# Design review: a minibinder against a XisI family protein

The target is an element excision factor XisI family protein from unclassified Hymenobacter.

Target sequence: MEPLATWQQAIRSVLTLPPTAAYAVPELREVLLEDVTHNRFLVVRTGWFNGQNFYAVIQDVELRDGYVWIHRNNTEHDLSEELTEAGIAAEKIVLATLAPEQRLAS

Starting design, a 91-residue minibinder: MSIKEIVEKIKNGEMSLEFLALEGGALFSAYVYARRGKIHAALYKYSKNDVEVLAFVKLKSDELAEKLVEKLLGLKEDSKEKFLKIIKEFQ

Co-folded model of the target and the binder:
Amino acid sequence: MEPLATWQQAIRSVLTLPPTAAYAVPELREVLLEDVTHNRFLVVRTGWFNGQNFYAVIQDVELRDGYVWIHRNNTEHDLSEELTEAGIAAEKIVLATLAPEQRLAS
Amino acid sequence: MSIKEIVEKIKNGEMSLEFLALEGGALFSAYVYARRGKIHAALYKYSKNDVEVLAFVKLKSDELAEKLVEKLLGLKEDSKEKFLKIIKEFQ
């Protein structure tokens, strides 16, 4: 079994924060939040634009029971493919939004 | 800074571009960035508690990225329709 820290680092590597943009709006911020106790990783974008407040969870990933659970991936990135390339075996990656009976079939 | 310099910095991971339009309570973000050696452009829609991808493209060359960036920077007014049209043009 790979060390827990290795899987945590693989997850961090695919949940990349965008670099500072020359034309970005600084009042809209994107951050990676980690709960080391529950091994949950959230990419959240929050802030204000033109008098309106926005709050969105972009990506949500959990290490639990020897699996990587993808709870949310609202990006164009194939997060399962990227996690596999970062060293997590494909059979250890689960789409948490699939019904349990569908996961057993795959 | 020239278009070529902008694209080179994006490709090197030194910068990204984001263009925003607020329409009907939703925030539309045209975002140009580098990932895994290629320049991408994506259109995101942020609603109250959600985000979704409306369109994206992986640009096949630096020349195509320059054309896309030039079109986005050249917009007189930013809008969902114009962002979508530009990104789809390069798919």

All structures and outcomes here were computed, not measured, so every effect on binding is a prediction.

## 1. E18W

The first variant carried one replacement, E18W, on the binder's first strand. Glu18 had formed a salt bridge with the target's Arg45. The replacement is predicted to weaken binding, and the incumbent stayed as it was. Trp18 lay against the target's Val25, Leu28 and Arg45, but it had no charge to pair with the arginine. Losing that ionic pair probably outweighed the added hydrophobic contact.

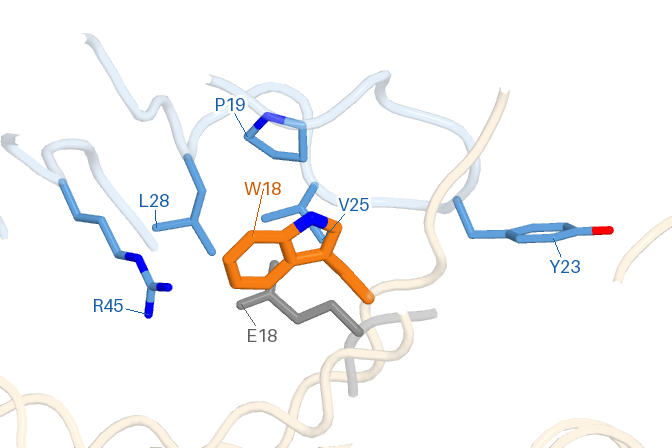
Close-up of E18W, with the old side chain in gray, the new one in orange and the target's Pro19, Tyr23, Val25, Leu28 and Arg45 in blue. Dashes in these pictures mark polar contacts in a single prediction; only those that persist from model to model count as bonds in the text.

## 2. S47T/F56Y

Two replacements came together. On strand 3, Ser47 had only grazed the target's Phe54; on strand 4, Phe56 had packed against the target's Glu76. With S47T/F56Y the modelled interface improved, and this variant became the incumbent. Thr47 still only grazed Phe54, and Tyr56 stayed against Glu76. A tyrosine hydroxyl probably suits the surroundings of a charged glutamate better than a bare phenylalanine ring, but the pair was never split, so neither replacement can take the credit.

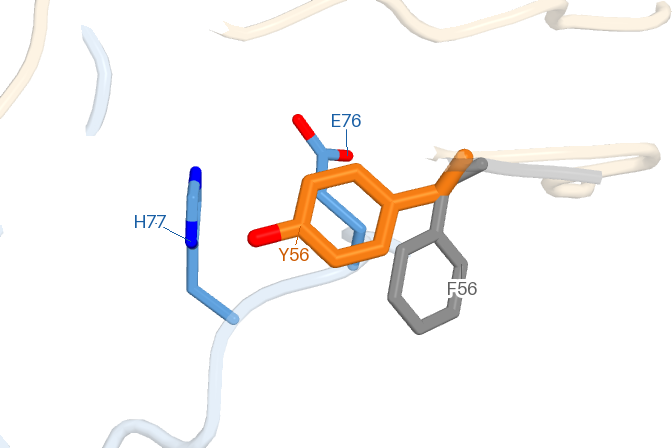
Close-up of F56Y beside the target's Glu76 and His77.

## 3. L22M/Y46D

Leu22, on strand 1, had packed against the target's Phe49, Gln52 and Phe54. Tyr46, on strand 3, had hydrogen-bonded to the target's Arg45 and packed on it and on Ala56. The variant replaced both, as L22M/Y46D. No clear change in binding is predicted, and the incumbent was kept. Met22 held the same three neighbors. Asp46 formed a salt bridge with Arg45, while the binder's Glu18 lost its own. Trading one ionic pair for another may explain the flat result.

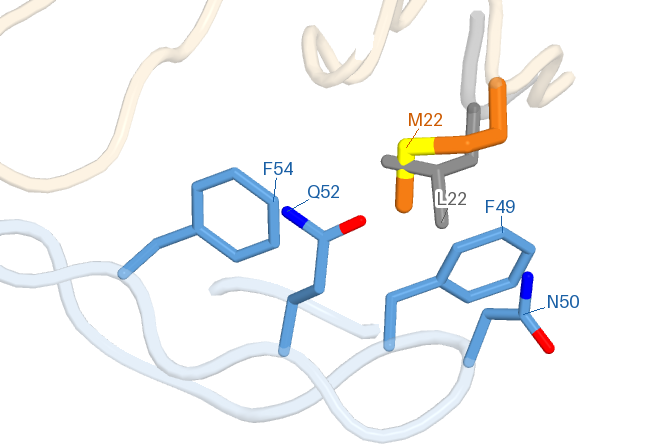
Close-up of L22M beside the target's Phe49, Asn50, Gln52 and Phe54.

## 4. M15F/R35N

Here a loop residue and a strand 2 residue changed together. Met15 had packed on the target's Ala22. Arg35 had hydrogen-bonded to the backbone of the target's Val14, packed on His77 and formed a salt bridge with Glu82. M15F/R35N is predicted to weaken binding greatly, so the incumbent stood. Phe15 shifted to Ala21, and Asn35 made only slight contact with His77 and Glu82. Asparagine is shorter and uncharged, so the lost salt bridge probably contributed, though Phe15 may have as well.

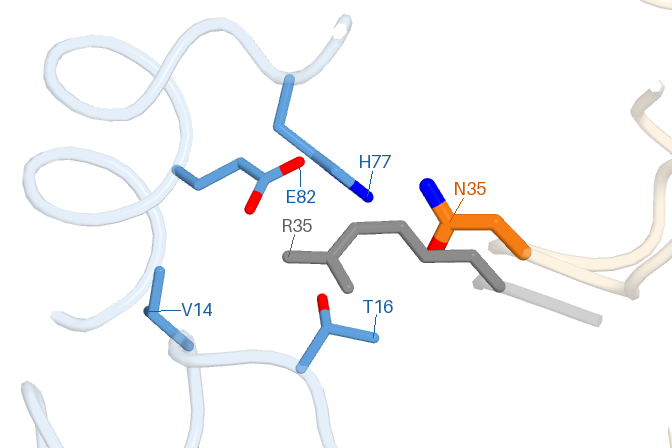
Close-up of R35N beside the target's Val14, Thr16, His77 and Glu82.

## 5. Y31H/Y56Q

Tyr31, on strand 2, had lightly touched the target's Pro18 and Pro19, and Tyr56 had packed on its Glu76. Both were replaced, as Y31H/Y56Q. The modelled interface deteriorated, and the incumbent remained. His31 had no steady partner on the target. Gln56 still lay against Glu76, but the binder's Tyr44 no longer packed there. Lost aromatic surface is a likely cause, with the share of each replacement unresolved.

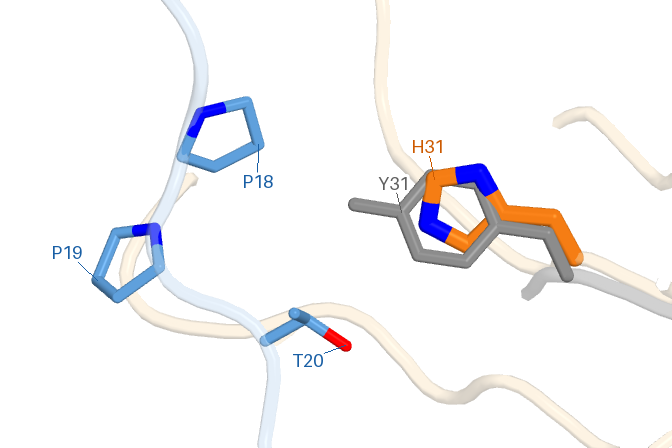
Close-up of Y31H beside the target's Pro18, Pro19 and Thr20.

## 6. R35F/N49H

This variant returned to Arg35, with its hydrogen bond to the Val14 backbone, its packing on His77 and its salt bridge with Glu82. It also replaced Asn49, a loop residue that had grazed the target's Tyr55 and Ala56. R35F/N49H is predicted to leave binding about where it was, and the incumbent was retained. Phe35 packed on His77 and Glu82, and His49 touched its neighbors as lightly as before. Aromatic packing on His77 may have offset the lost charge pairing.

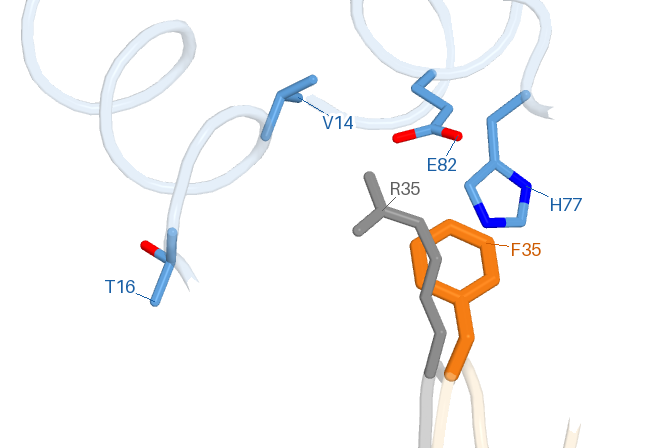
Close-up of R35F beside the target's Val14, Thr16, His77 and Glu82.

## 7. L22F/Y56E

Leu22, against Phe49, Gln52 and Phe54, and Tyr56, against Glu76, were replaced together as L22F/Y56E. The variant is predicted to weaken binding, and it was not carried forward. Phe22 kept all of its predecessor's neighbors and added the target's Asn50. Glu56 remained against Glu76, which places two negative charges close together. That repulsion is the likelier cost, although the variant does not isolate it.

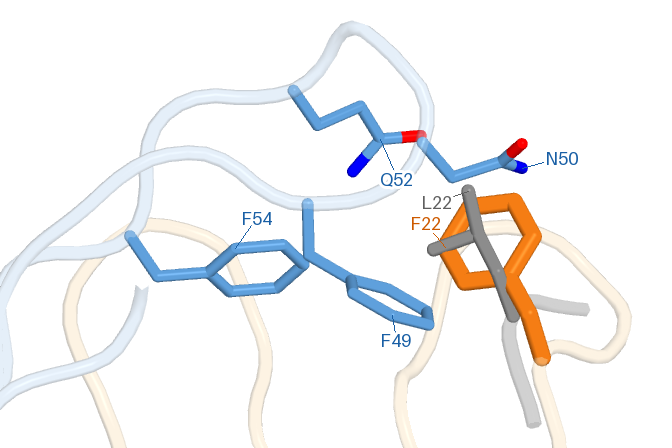
Close-up of L22F, from the variant L22F/Y56E, beside the target's Phe49, Asn50, Gln52 and Phe54.

## 8. L22F/Y44F

L22F appeared again, this time with Y44F on strand 3. Leu22 had its usual three neighbors, and Tyr44 had both hydrogen-bonded to and packed on the target's Glu76. The modelled interface deteriorated badly, leaving the incumbent in place. Phe22 now packed only on Asn50, and Phe44 merely skimmed Asn74, Thr75 and Glu76. Phenylalanine has no hydroxyl, so the hydrogen bond to Glu76 could not survive. Losses at both positions fit the result.

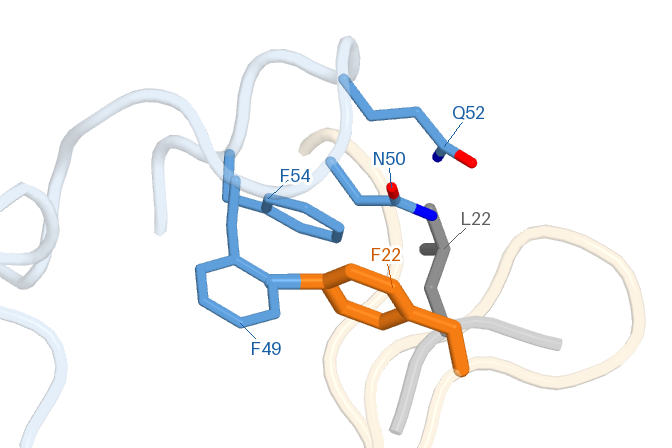
Close-up of L22F, from the variant L22F/Y44F, beside the target's Phe49, Asn50, Gln52 and Phe54.

## 9. Y31K/R35K

Two strand 2 residues became lysines. Tyr31 had only brushed Pro18 and Pro19; Arg35 had held the Val14 backbone, His77 and Glu82. Y31K/R35K is predicted to strengthen binding, and it became the new incumbent. Lys31 formed a salt bridge with the target's Glu30, despite sitting near the like-charged Arg45. Lys35 kept the packing on His77 and the salt bridge with Glu82, but not the hydrogen bond to Val14. The new pairing with Glu30 is a plausible source of the gain, though the two lysines arrived together.

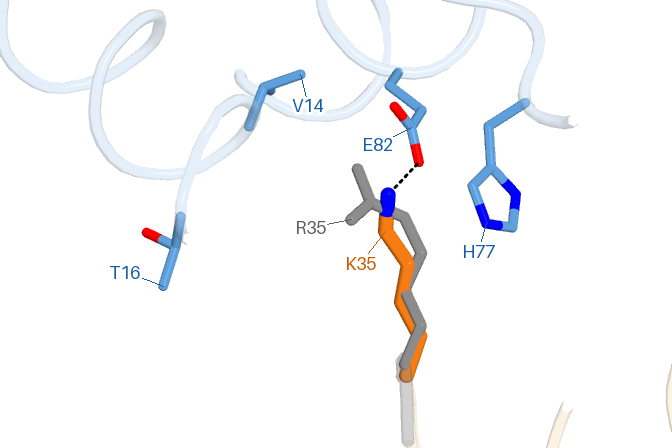
Close-up of R35K beside the target's Val14, Thr16, His77 and Glu82.

## 10. L27F/Y46D

Leu27, on strand 2, had packed between the target's Phe49 and Phe54, while Tyr46 had packed on Arg45 and Ala56. The variant was L27F/Y46D. It is predicted to weaken binding severely, and the incumbent held. Phe27 kept both phenylalanines and added Leu28; Asp46 gained a salt bridge with Arg45 but gave up Ala56. These contacts do not account for so large a loss. Y46D had changed little alongside L22M, which casts some suspicion on the bulkier Phe27 without proving it.

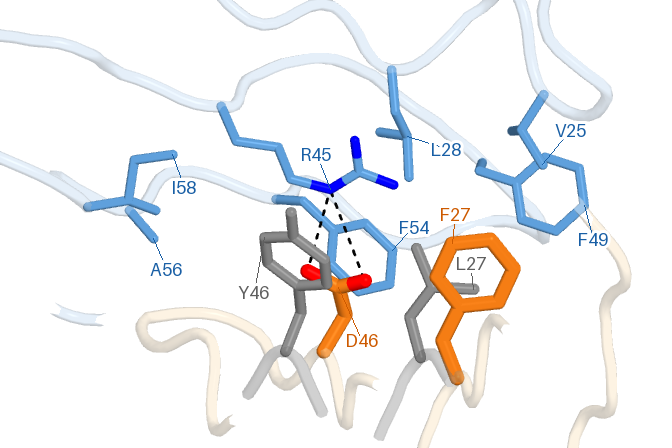
Close-up of L27F/Y46D beside the target's Val25, Leu28, Arg45, Phe49, Phe54, Ala56 and Ile58.

## 11. L27F/V51W

L27F was tried again, now with V51W on strand 4. Leu27 had packed on Phe49 and Phe54. Val51 had packed on the target's Ala56, Ile58 and Asn74, with its backbone hydrogen-bonded to Asn74. Another large deterioration is predicted, and the incumbent stayed. Phe27 kept its neighbors. Trp51 retained the backbone hydrogen bond and Ile58 but exchanged Ala56 and Asn74 for Arg45. Tryptophan is probably too large to replace valine here, but Phe27 shares the blame.

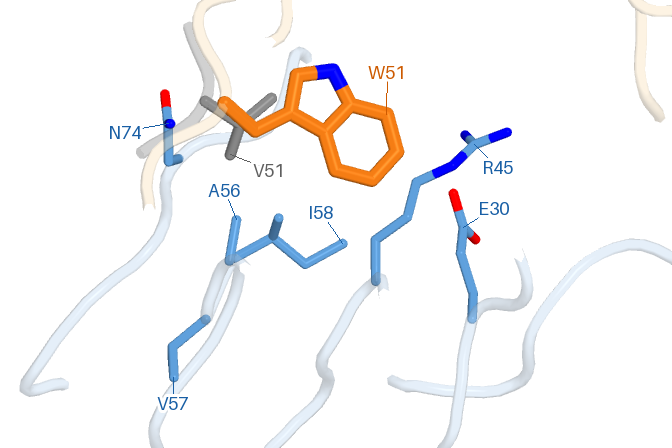
Close-up of V51W beside the target's Glu30, Arg45, Ala56, Val57, Ile58 and Asn74.

## 12. K31Q

A single replacement, K31Q, tested the strand 2 lysine that had formed a salt bridge with Glu30 close to Arg45. It is predicted to weaken binding, so Lys31 stayed in the incumbent. Gln31 touched Arg45 only slightly. Being neutral, it could not restore the ionic pair with Glu30, the most likely reason for the loss.

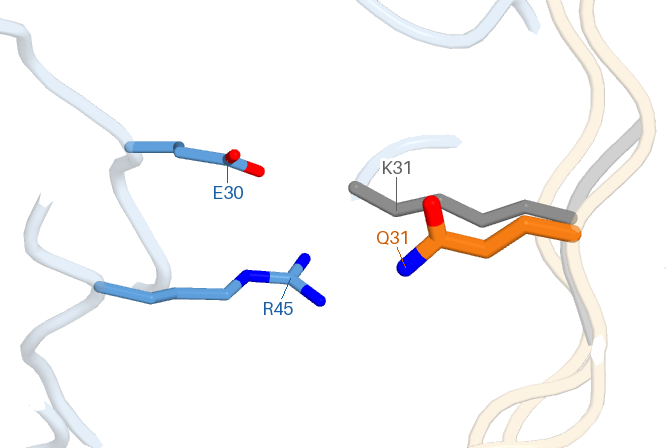
Close-up of K31Q beside the target's Glu30 and Arg45.

## 13. M15L

Met15, in its loop, by now only grazed the target's Pro19. M15L was the sole replacement. Predicted binding was essentially unchanged, and the incumbent was kept. Leu15 packed on Ala22, and the binder's Leu17 and Leu73 both packed on Tyr23. The contacts do not explain why these additions brought no gain.

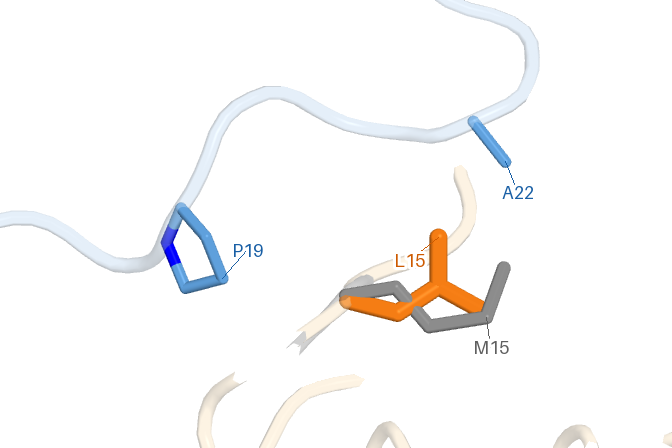
Close-up of M15L beside the target's Pro19 and Ala22.

## 14. S16H/V53E

Ser16, in the loop before strand 1, had hydrogen-bonded to the backbone of the target's Pro19. Val53, on strand 4, had packed on Thr75 and Glu76. With S16H/V53E the modelled interface deteriorated sharply, and the incumbent survived. His16 packed on Pro18 and Ala21, with a backbone hydrogen bond to Ala22. Glu53 hydrogen-bonded to the backbone of His77, yet it sat against the like-charged Glu76. That repulsion may have contributed, as may the binder's Tyr33 losing its hydrogen bonds to Glu76 and His77.

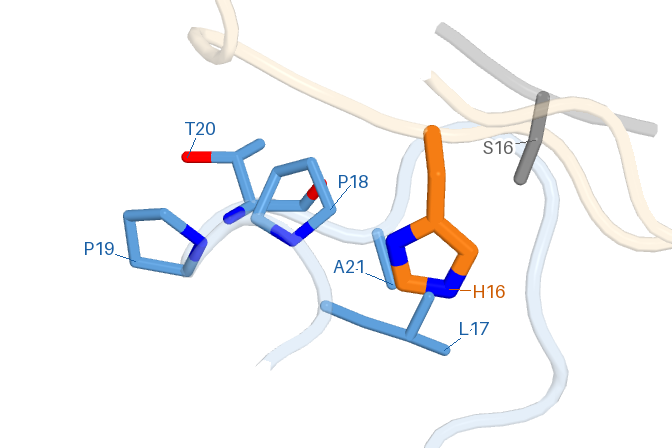
Close-up of S16H beside the target's Leu17, Pro18, Pro19, Thr20 and Ala21.

## 15. M15F/L22W

Met15 had grazed Pro19, and Leu22 now packed on Phe49 and Gln52. The variant replaced them as M15F/L22W. Binding is predicted to be about the same, and the incumbent was unchanged. Phe15 still only grazed Pro19. Trp22 reached Phe49, Asn50, Gln52 and Phe54, but the binder's Tyr33 no longer packed on Pro18. Gains and losses may simply have balanced.

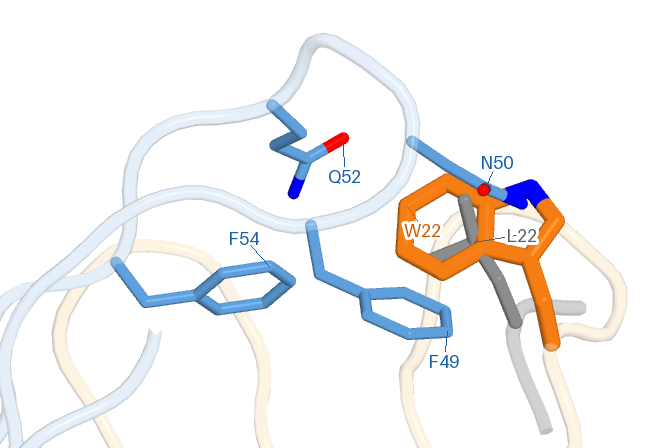
Close-up of L22W beside the target's Phe49, Asn50, Gln52 and Phe54.

## 16. Y44R

Tyr44, on strand 3, had hydrogen-bonded to and packed on the target's Glu76. The only replacement was Y44R. It is predicted to strengthen binding, and this variant became the incumbent. Arg44 formed a salt bridge with Glu76, and the binder's Arg36 formed one with Glu82, while Lys31 lost its salt bridge with Glu30. A positive charge facing Glu76 probably explains the gain.

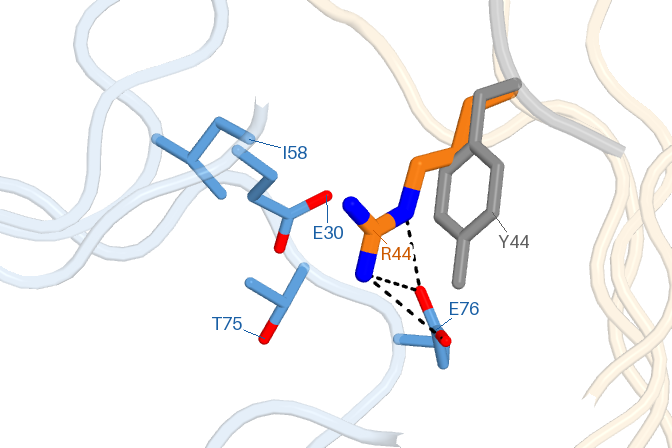
Close-up of Y44R beside the target's Glu30, Ile58, Thr75 and Glu76.

## 17. E18R

The last variant returned to Glu18 and its salt bridge with Arg45, using the single replacement E18R. The modelled interface deteriorated greatly, and the incumbent stood. Arg18 touched Tyr23 and Leu28 only slightly. Swapping a negative charge for a positive one near Arg45 probably turned attraction into repulsion.

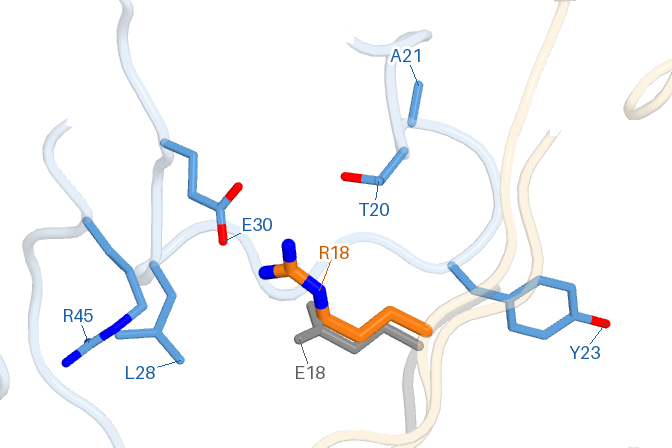
Close-up of E18R beside the target's Thr20, Ala21, Tyr23, Leu28, Glu30 and Arg45.

## The overall best

The best design was the incumbent set by Y44R, which also carried S47T, F56Y, Y31K and R35K. It is predicted to bind far more strongly than the starting design.

Final design: MSIKEIVEKIKNGEMSLEFLALEGGALFSAKVYAKRGKIHAALRKYTKNDVEVLAYVKLKSDELAEKLVEKLLGLKEDSKEKFLKIIKEFQ

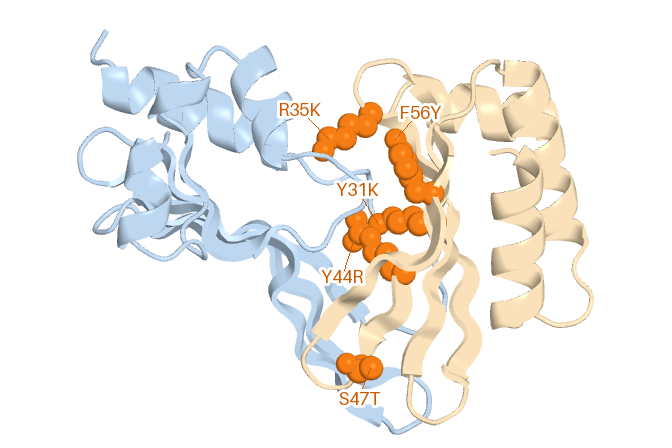
The whole final complex, with the target in pale blue, the binder in pale orange and the side chains that differ from the start as orange spheres.

## What this target wants from a binder

The predictions favor matching the target's charges. Position 18 needs a negative side chain for Arg45: both tryptophan and arginine lost ground there. Position 44 favors arginine facing Glu76. Position 35 suits a long, positive side chain near His77 and Glu82; phenylalanine held even alongside N49H, while asparagine appeared in a much weaker variant. At position 31, lysine was better than glutamine, although its salt bridge with Glu30 is absent from the final model.

Around Phe49 and Phe54, the binder needs hydrophobic side chains. Leucine looks safest at position 27, since both variants with phenylalanine fell far, each with a partner replacement. Position 22 seems more tolerant of size, and position 15 accepted leucine without change. A compact valine at position 51 suits Ala56, Ile58 and Asn74.

Near Glu76, tyrosine is the best-supported choice at position 56, and valine is worth keeping at 53. Extra negative charge there is best avoided, as is positive charge beside Arg45 at position 18, along with bulk at positions 27 and 51. The lessons for 51, 53 and 56 rest on paired replacements, so single replacements there would be the most useful next tests.